Nanobody variants against a DUF2218 domain-containing protein

Target, a DUF2218 domain-containing protein from Actinomycetes: MPHHLLTAHADVATDAPARYAKQLLAHLGRKLEFTTHGATSTARIGDATAEVTIGDGVLTLRATSADEQGLATVEDVLGRHLESFGQRAGLVVTWVRTPTVDAEEPA

Starting nanobody, numbered sequentially along its chain: DVQLVESGGGLVQPGGSLRLSCAASGFTFSTYLMSWFRQAPGKEREFIGAIWRFSDWTYYAVSEKGRFTISRDNSKNTLYLQMNSLRPEDTAVYYCAAASGIGWDGPEEEYDYWGQGTLVTVSS

Co-folded model of the target and the binder:
């Protein structure tokens, strides 16, 4: 089993990041429990973590998981819902995966 | 052709257990969110729960919390519903459904394919 976390993020350019975050969090919050600290809201999906961060002109989605399946699940839940809500604005969620989170396994 | 075929229904006593199966064909099973619904006589069809398209994550209607477990085996293209502690009010036709879209716990129209159902009767 890998000893490190897998992570991915997507920076979604939009002139309404707070509005899309509100819509996304309200919809997903029916089944997920988001906790908000500052501009970042975080929830667990199984053993994986989903984060939504409101920035200036950008909504950043982040996924963190111990395994590939958990990472893919968070990516799909966050990305599919945001693209659906932003369909008229043409929002596209493109995930960038980081190969290793360097916290658990030194080289 | 797409098919979803439920099986495993039958008569069971209150407190008993039953495992339903849904055999899928005609689409790439692993890329679909899979759900169970049921319809009691004279009632509207109701959502039971779903399993996300990557077999580990499930979510359920609040009323079914703790008694039912959804699982899938992507190598066998099969969805399962394990039902424990059955009660007479669980008597219904049970349907599986598949969605390629966001199908959270939303309306039935978000589901692309439906099975024909399998009858579960819980009676003493």
């Amino acid at each position: 089993m890998p000893h490190h976390l897998l992570t991915a993020h997507a920076d979604v350019a939009t002139d309404a990041p707070a509005r899309y975050a509100k819509q996304l969090l309200a919809h997903l919050g029916r089944k997920l429990e988001f906790t908000t600290h500052g501009a970042t809201s975080t929830a667990r999906i199984g053993d994986a973590t989903a984060e939504v961060t409101i920035g200036d002109g950008v909504l950043t989605l982040r996924a963190t998981s111990a395994d590939e399946q958990g990472l893919a699940t968070v990516e799909d839940v966050l990305g599919r819902h945001l693209e659906s809500f932003g369909q008229r604005a043409g929002l596209v969620v493109t995930w960038v995966r980081t190969p290793t989170v360097d916290a658990e396994e030194p080289a | 052709d797409v098919q979803l075929v439920e099986s495993g229904g039958g008569l069971v006593q209150p407190g008993g257990s039953l495992r339903l199966s849904c055999a899928a064909s005609g689409f790439t099973f692993s890329t679909y969110l899979m759900s169970w619904f049921r319809q009691a006589p004279g009632k509207e069809r109701e959502f039971i729960g779903a399993i996300w398209r990557f077999s580990d994550w499930t979510y359920y209607a609040v009323s079914e919390k703790g008694r039912f477990t959804i699982s899938r085996d992507n190598s066998k293209n099969t969805l399962y519903l394990q039902m424990n502690s059955l009660r007479p009010e669980d008597t219904a036709v049970y349907y599986c459904a598949a969605a390629s879209g966001i199908g959270w716990d939303g309306p039935e129209e978000e589901y692309d394919y439906w099975g024909q159902g399998t009858l579960v009767t819980v009676s003493s």

All structures here are computer models, and all binding effects are predicted from them rather than measured.

Trial 1. The nanobody mutations R53→W in CDR2 and W104→S in CDR3 are together predicted to destabilize the complex. In the starting design, R53 forms a salt bridge with target D76, and W104 lies against target H27, L28, K31, L32, V77 and H81. The variant cannot be placed reliably. Losing either the charge pair or the broad ring contact could be responsible, and the starting design remains the current lead.

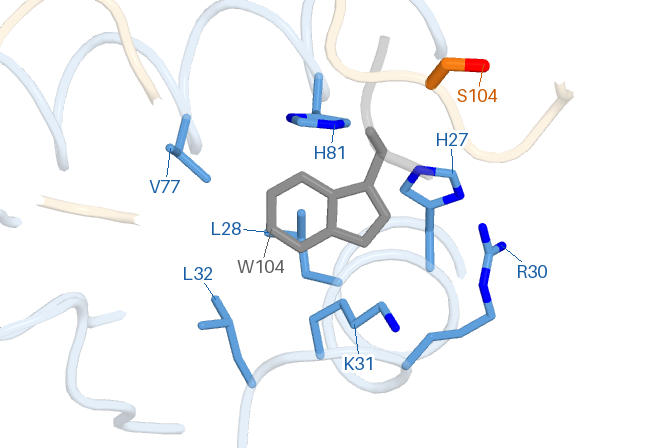
W104→S is laid onto the earlier pose near target H27, L28, K31, L32, V77 and H81, with the old side chain gray, the new one orange and target residues blue. In every panel, a dashed line is a polar contact in that particular model; the description keeps to bonds found in a majority of the models.

Trial 2. D56→T in CDR2 is disfavored by the calculation. The aspartate only grazes target Q69, and the threonine variant has no dependable modelled position, so the contacts do not explain the loss.

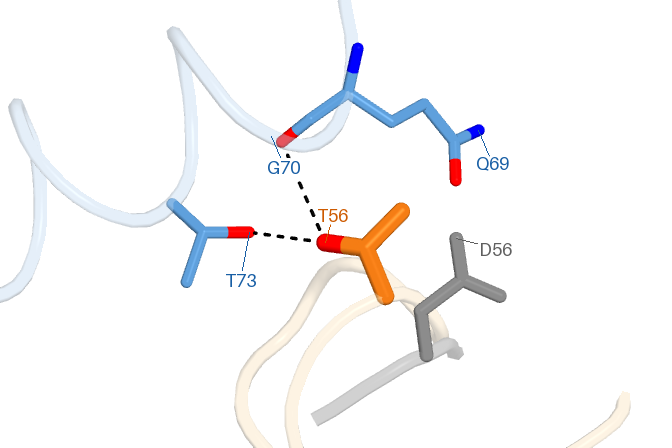
D56→T is shown with target Q69, G70 and T73.

Trial 3. With Y59→K in CDR2, predicted binding is weaker. The tyrosine rests against target K31, whose long side chain suits an aromatic neighbor. The new arrangement is uncertain, but lysine probably gives up that fit while bringing one positive charge near another.

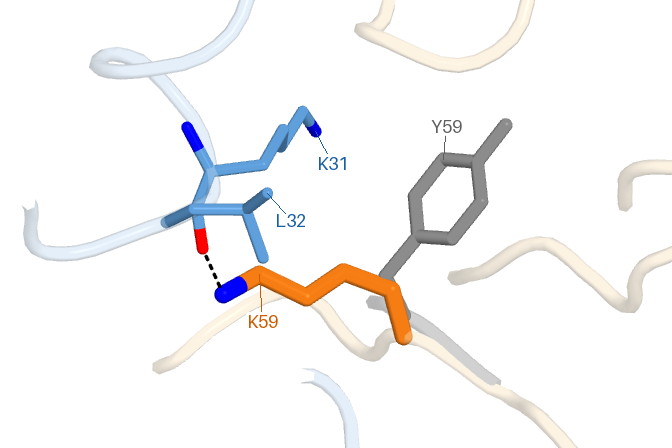
Y59→K is shown with target K31 and L32.

Trial 4. S100→R in CDR3 is predicted to destabilize the complex. The backbone of S100 makes a hydrogen bond to target R80. No clear pose emerges for the variant, though a long, positive side chain could repel R80 or displace that stretch of the loop.

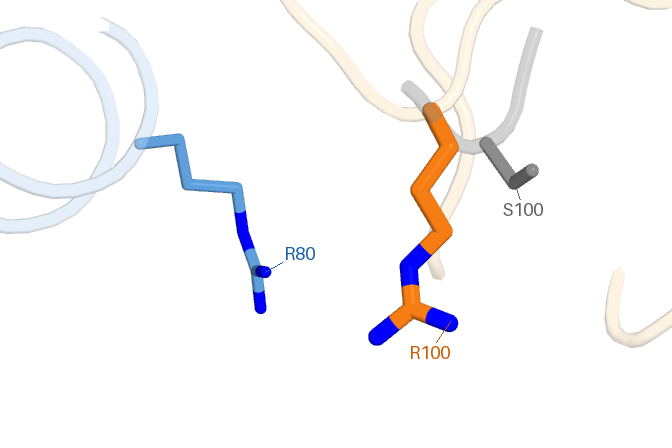
S100→R appears beside target R80.

Trial 5. The calculation disfavors the CDR2 pair W52→Y and F54→N. W52 covers target T73, D76 and V77 and hydrogen-bonds to D76, while F54 leans on target A72 and D76. Both replacements offer less nonpolar surface to this helix. Their contacts are unresolved, and the trial cannot separate their effects.

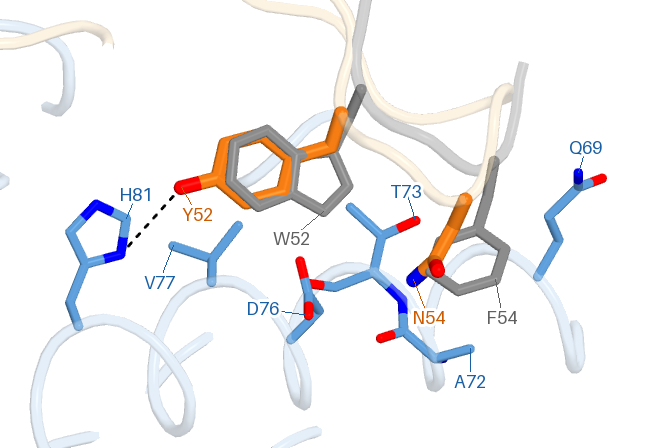
W52→Y and F54→N are shown with target A72, T73, D76 and V77.

Trial 6. W57→I in CDR2 weakens predicted binding. The tryptophan spans a largely hydrophobic patch formed by target L32, I45, T73 and V77. Isoleucine is also hydrophobic, so the reach and flat shape of the ring probably matter, although the variant is modelled too uncertainly to confirm this.

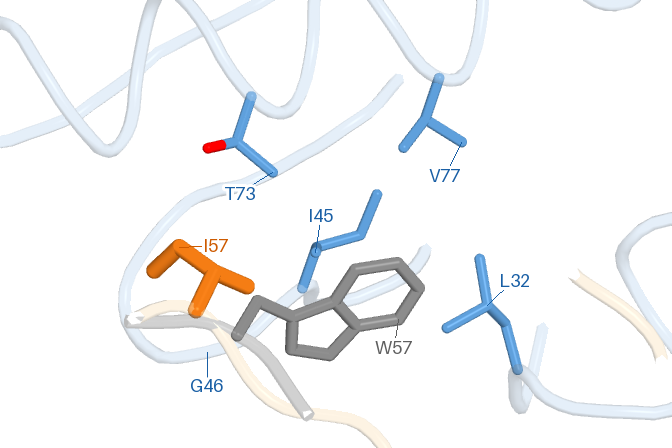
W57→I appears with target L32, I45, T73 and V77.

Trial 7. G101→A with D105→S, both in CDR3, is predicted to destabilize the complex. G101 hardly meets target R80, whereas D105 forms salt bridges with target R30 and K31. Serine cannot supply that charge, which is a plausible cause, but alanine may also restrict the loop. There is no trustworthy structure of the variant to decide between them.

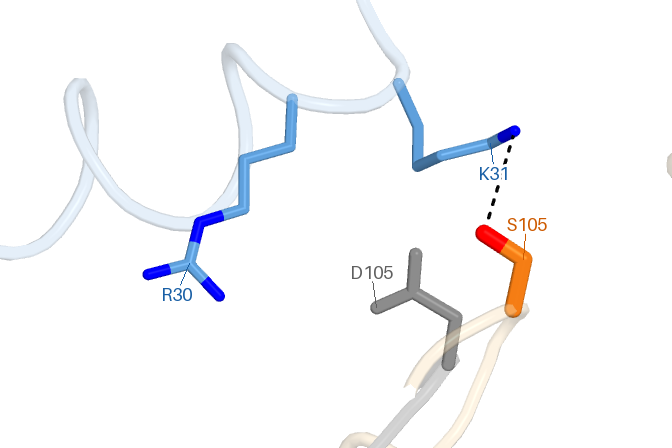
D105→S is shown with target R30 and K31.

Trial 8. F54→L in CDR2 is disfavored by the calculation. The phenylalanine ring sits against target A72 and D76, and the placement of the leucine variant is unclear. A branched side chain may fit this helix surface less well than a flat one. The starting design is still the current lead.

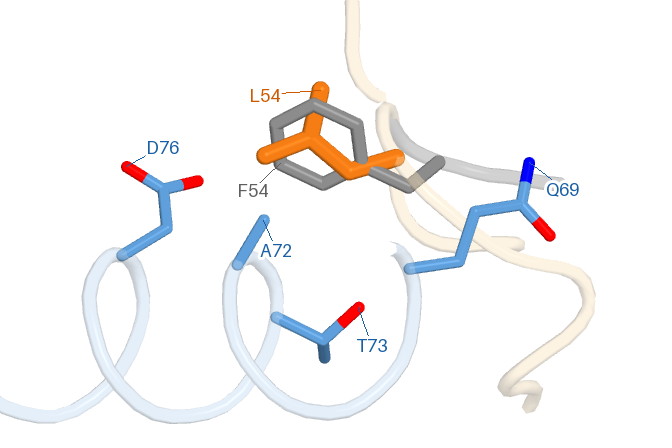
F54→L appears with target Q69, A72, T73 and D76.

Trial 9. The CDR3 mutations I102→T and Y111→F are together predicted to stabilize the complex. I102 touches target R80, H81 and S84. T102 keeps the R80 and H81 contacts and adds a hydrogen bond from its backbone to H81. Nanobody position 111 has no persistent target contact before or after. A smaller, polar residue may suit the polar surface facing position 102, but neither mutation is tested alone. Both enter the current lead.

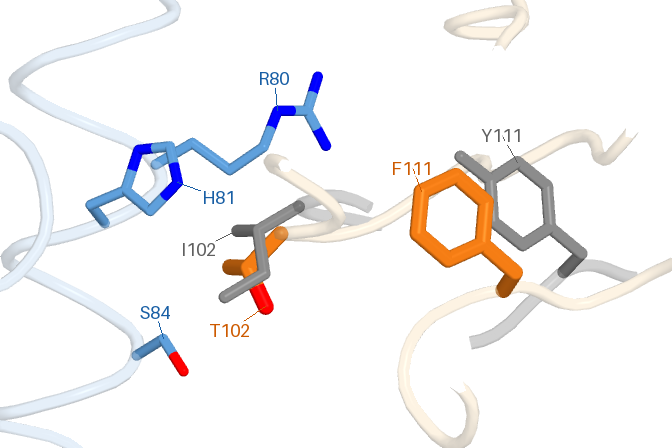
I102→T and Y111→F are shown with target R80, H81 and S84.

Trial 10. With F54→G in CDR2, predicted binding is stronger. F54 at this stage contacts target D76 and hydrogen-bonds through its backbone to target Q69, which glycine only brushes. Nanobody W52 gains contact with target R80. Meanwhile, R53 loses its salt bridge to target D76, and S55 and W104 lose contact with target Q69 and H81, respectively. These changes do not readily explain a gain. Since leucine is disfavored here, albeit in an earlier background, the backbone freedom of glycine may be what helps. The mutation is carried forward.

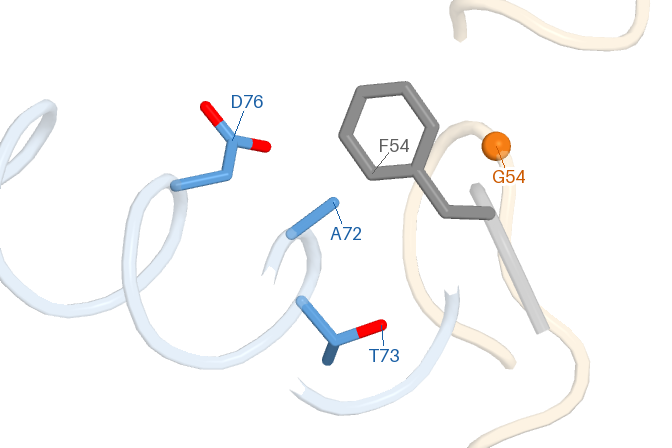
F54→G appears with target A72, T73 and D76.

Trial 11. G101→E in CDR3 is strongly disfavored by the calculation. The glycine makes only marginal contact with target R80. Glutamate might seem a natural partner for that arginine, but the variant finds no convincing pose. The loop may need the small size or flexibility of glycine, which would also fit the result involving alanine in trial 7.

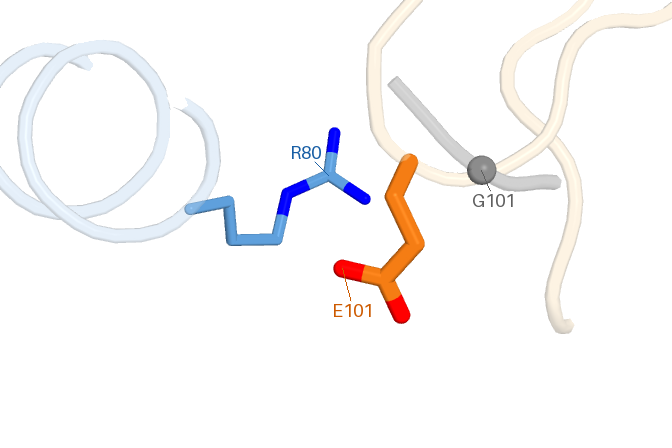
G101→E is shown beside target R80.

Trial 12. R53→G in CDR2 makes predicted binding much weaker. In the current lead, R53 lies against target R80 despite their like charges, and has no salt bridge to target D76. The variant's geometry is unsettled, but the result suggests that arginine offers more than charge pairing, perhaps surface contact or support for a loop that now has glycine at position 54.

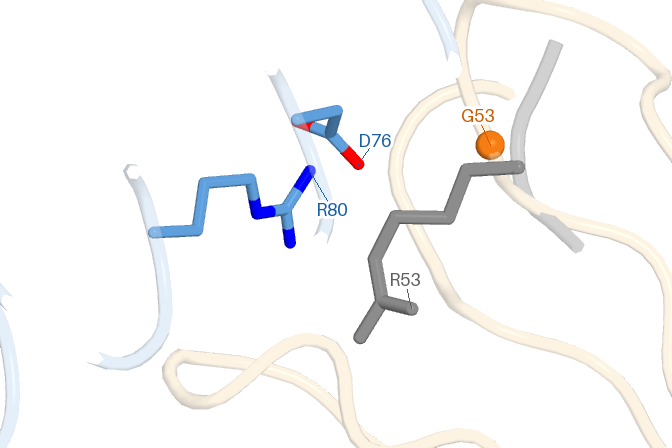
R53→G appears with target D76 and R80.

Trial 13. G103→L with W104→T in CDR3 is predicted to destabilize the complex greatly. G103 just reaches target H81, while W104 nestles among target H27, L28, K31, L32 and V77. The new contacts cannot be assigned. Threonine probably leaves much of that surface uncovered, and leucine may crowd the loop, so either could contribute.

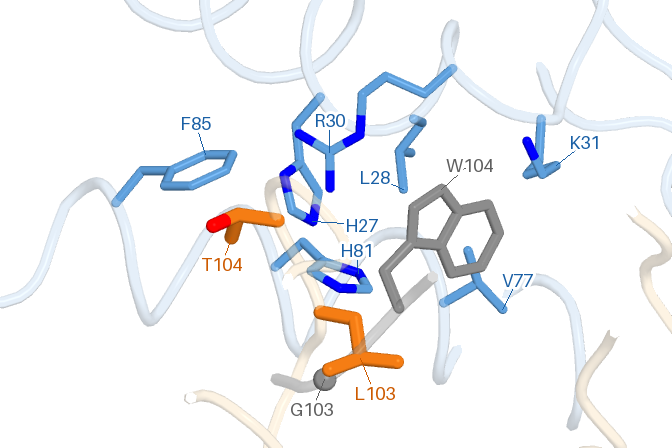
G103→L and W104→T are laid onto the earlier pose near target H27, L28, K31, V77, H81 and F85.

Trial 14. The calculation strongly disfavors D56→Y in CDR2. Where aspartate skims target Q69, tyrosine contacts target Q69, G70 and T73 and hydrogen-bonds to the backbone of target D47. Nanobody R53 regains its salt bridge to target D76, and W104 again meets target H81. However, W52 parts from target R80 and H81, and S55 loses a hydrogen bond to target T73. Those losses may outweigh the gains. With threonine also disfavored, the aspartate itself may matter for its charge or for the shape of the loop.

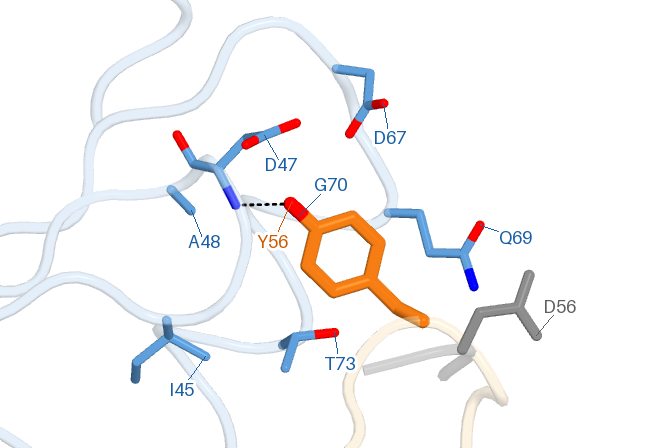
D56→Y is shown with target D47, Q69, G70 and T73.

Trial 15. Predicted binding is much weaker with W104→Y in CDR3. This trial isolates the tryptophan that contacts target H27, L28, K31, L32 and V77. The tyrosine variant has no well-defined placement. An aromatic ring alone appears insufficient, and the site probably needs the wider, fused ring system of tryptophan.

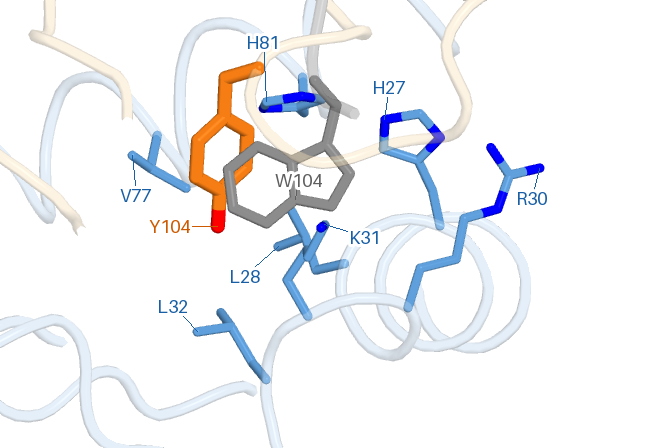
W104→Y appears with target H27, L28, K31, L32, V77 and H81.

Trial 16. F29→L in CDR1 is favored by the calculation. Neither side chain makes lasting contact with the target, but nanobody W104 recovers its contact with target H81. The effect is presumably indirect, perhaps through a change in how the nanobody's loops settle against one another. This variant becomes the current lead.

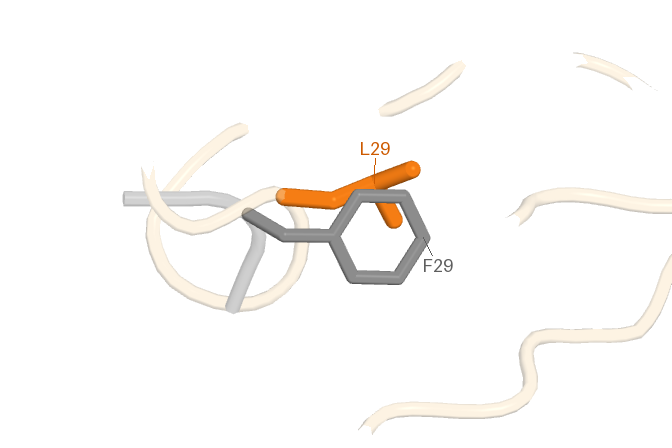
F29→L is shown with no target residue close enough to be drawn.

Trial 17. Y59→T in CDR2 is predicted to destabilize the complex severely. The tyrosine still lies along target K31, and the variant yields no reliable arrangement. Threonine is uncharged, so repulsion cannot explain both this result and trial 3. Loss of the aromatic contact is the more likely shared cause.

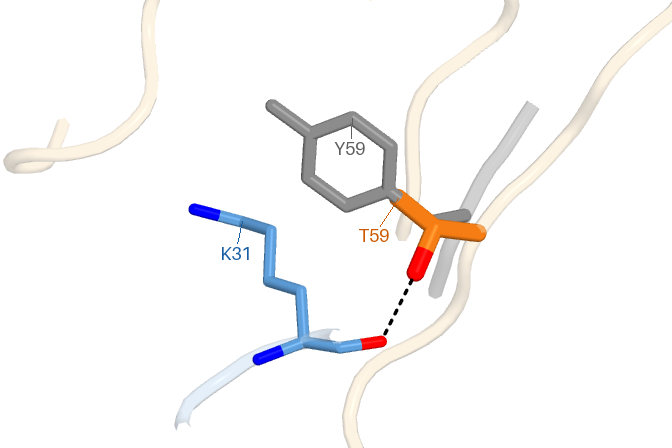
Y59→T appears beside target K31.

Trial 18. With E110→L in CDR3, predicted binding is far weaker. The glutamate has only a glancing contact with target H27, leucine has no consistent one, and the backbone of nanobody G106 gains a hydrogen bond to target R30. These contacts do not account for the loss. The negative charge might shape the loop or attract target R30 and K31 from a distance.

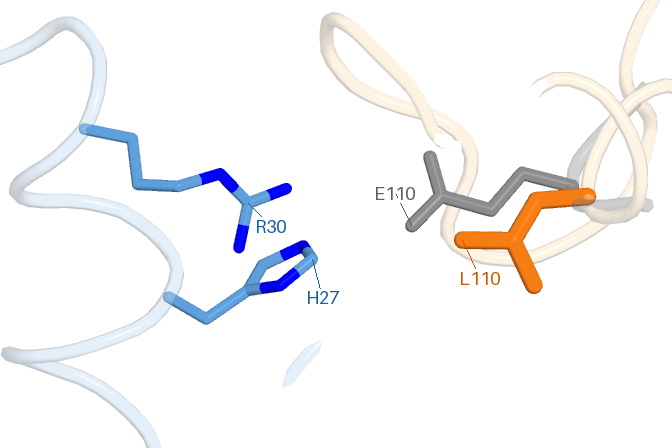
E110→L is shown with target H27 and R30.

Trial 19. W52→Y with R53→E in CDR2 is strongly disfavored by the calculation. W52 contacts target T73, D76, V77 and H81 and hydrogen-bonds to D76, with which R53 again forms a salt bridge in the current lead. The variant cannot be positioned with confidence. Glutamate could pair with target R80 but may be repelled by D76, and tyrosine may cover less of the helix. Neither mutation can be singled out.

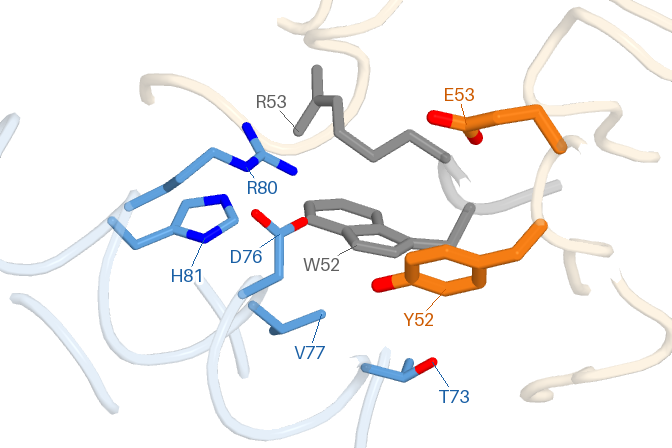
W52→Y and R53→E appear with target T73, D76, V77, R80 and H81.

The best design overall is that of trial 16, carrying F29→L, F54→G, I102→T and Y111→F. Its predicted binding is far stronger than that of the starting nanobody, and its interface is modelled with moderate confidence.

Final nanobody: DVQLVESGGGLVQPGGSLRLSCAASGFTLSTYLMSWFRQAPGKEREFIGAIWRGSDWTYYAVSEKGRFTISRDNSKNTLYLQMNSLRPEDTAVYYCAAASGTGWDGPEEEFDYWGQGTLVTVSS

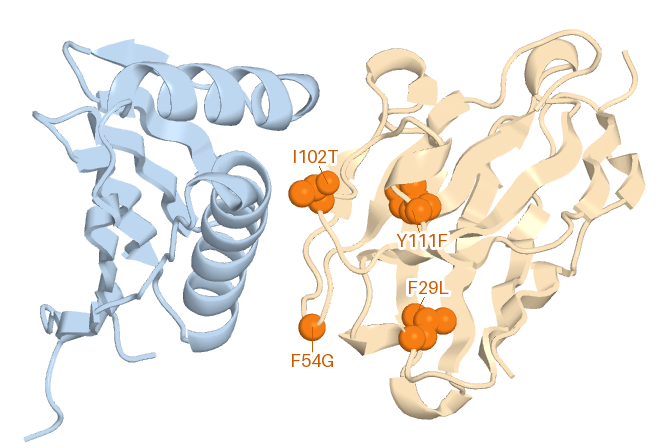
The whole final complex is shown with the target pale blue, the nanobody pale orange and the side chains that differ from the start as orange spheres.

The predictions favor a binder that covers this mostly helical site with large aromatic side chains from CDR2 and CDR3. W104 sits among target H27, L28, K31, L32, V77 and H81 and hydrogen-bonds to the H27 backbone. W57 covers the patch around target L32 and I45, and Y59 joins framework F47 against target K31. Single mutations support keeping W104, W57 and Y59. W52 lies along the helix bearing target D76 and also looks important, though it is only changed alongside other residues.

Around these rings, the calculation favors matched polar groups: arginine at nanobody position 53 facing target D76 and, on less direct evidence, aspartate at 105 facing target R30 and K31. In the final model, S55 hydrogen-bonds to target T73, as does the T102 backbone to target H81. Glycine is preferred at nanobody positions 54 and 101, and leucine over phenylalanine at 29.

The predictions argue against shrinking the central aromatics, even to another hydrophobic or aromatic residue, and against placing positive side chains at nanobody positions 59 or 100. They also favor keeping D56 and E110, although both scarcely meet the target. Added contacts alone do not ensure stronger predicted binding.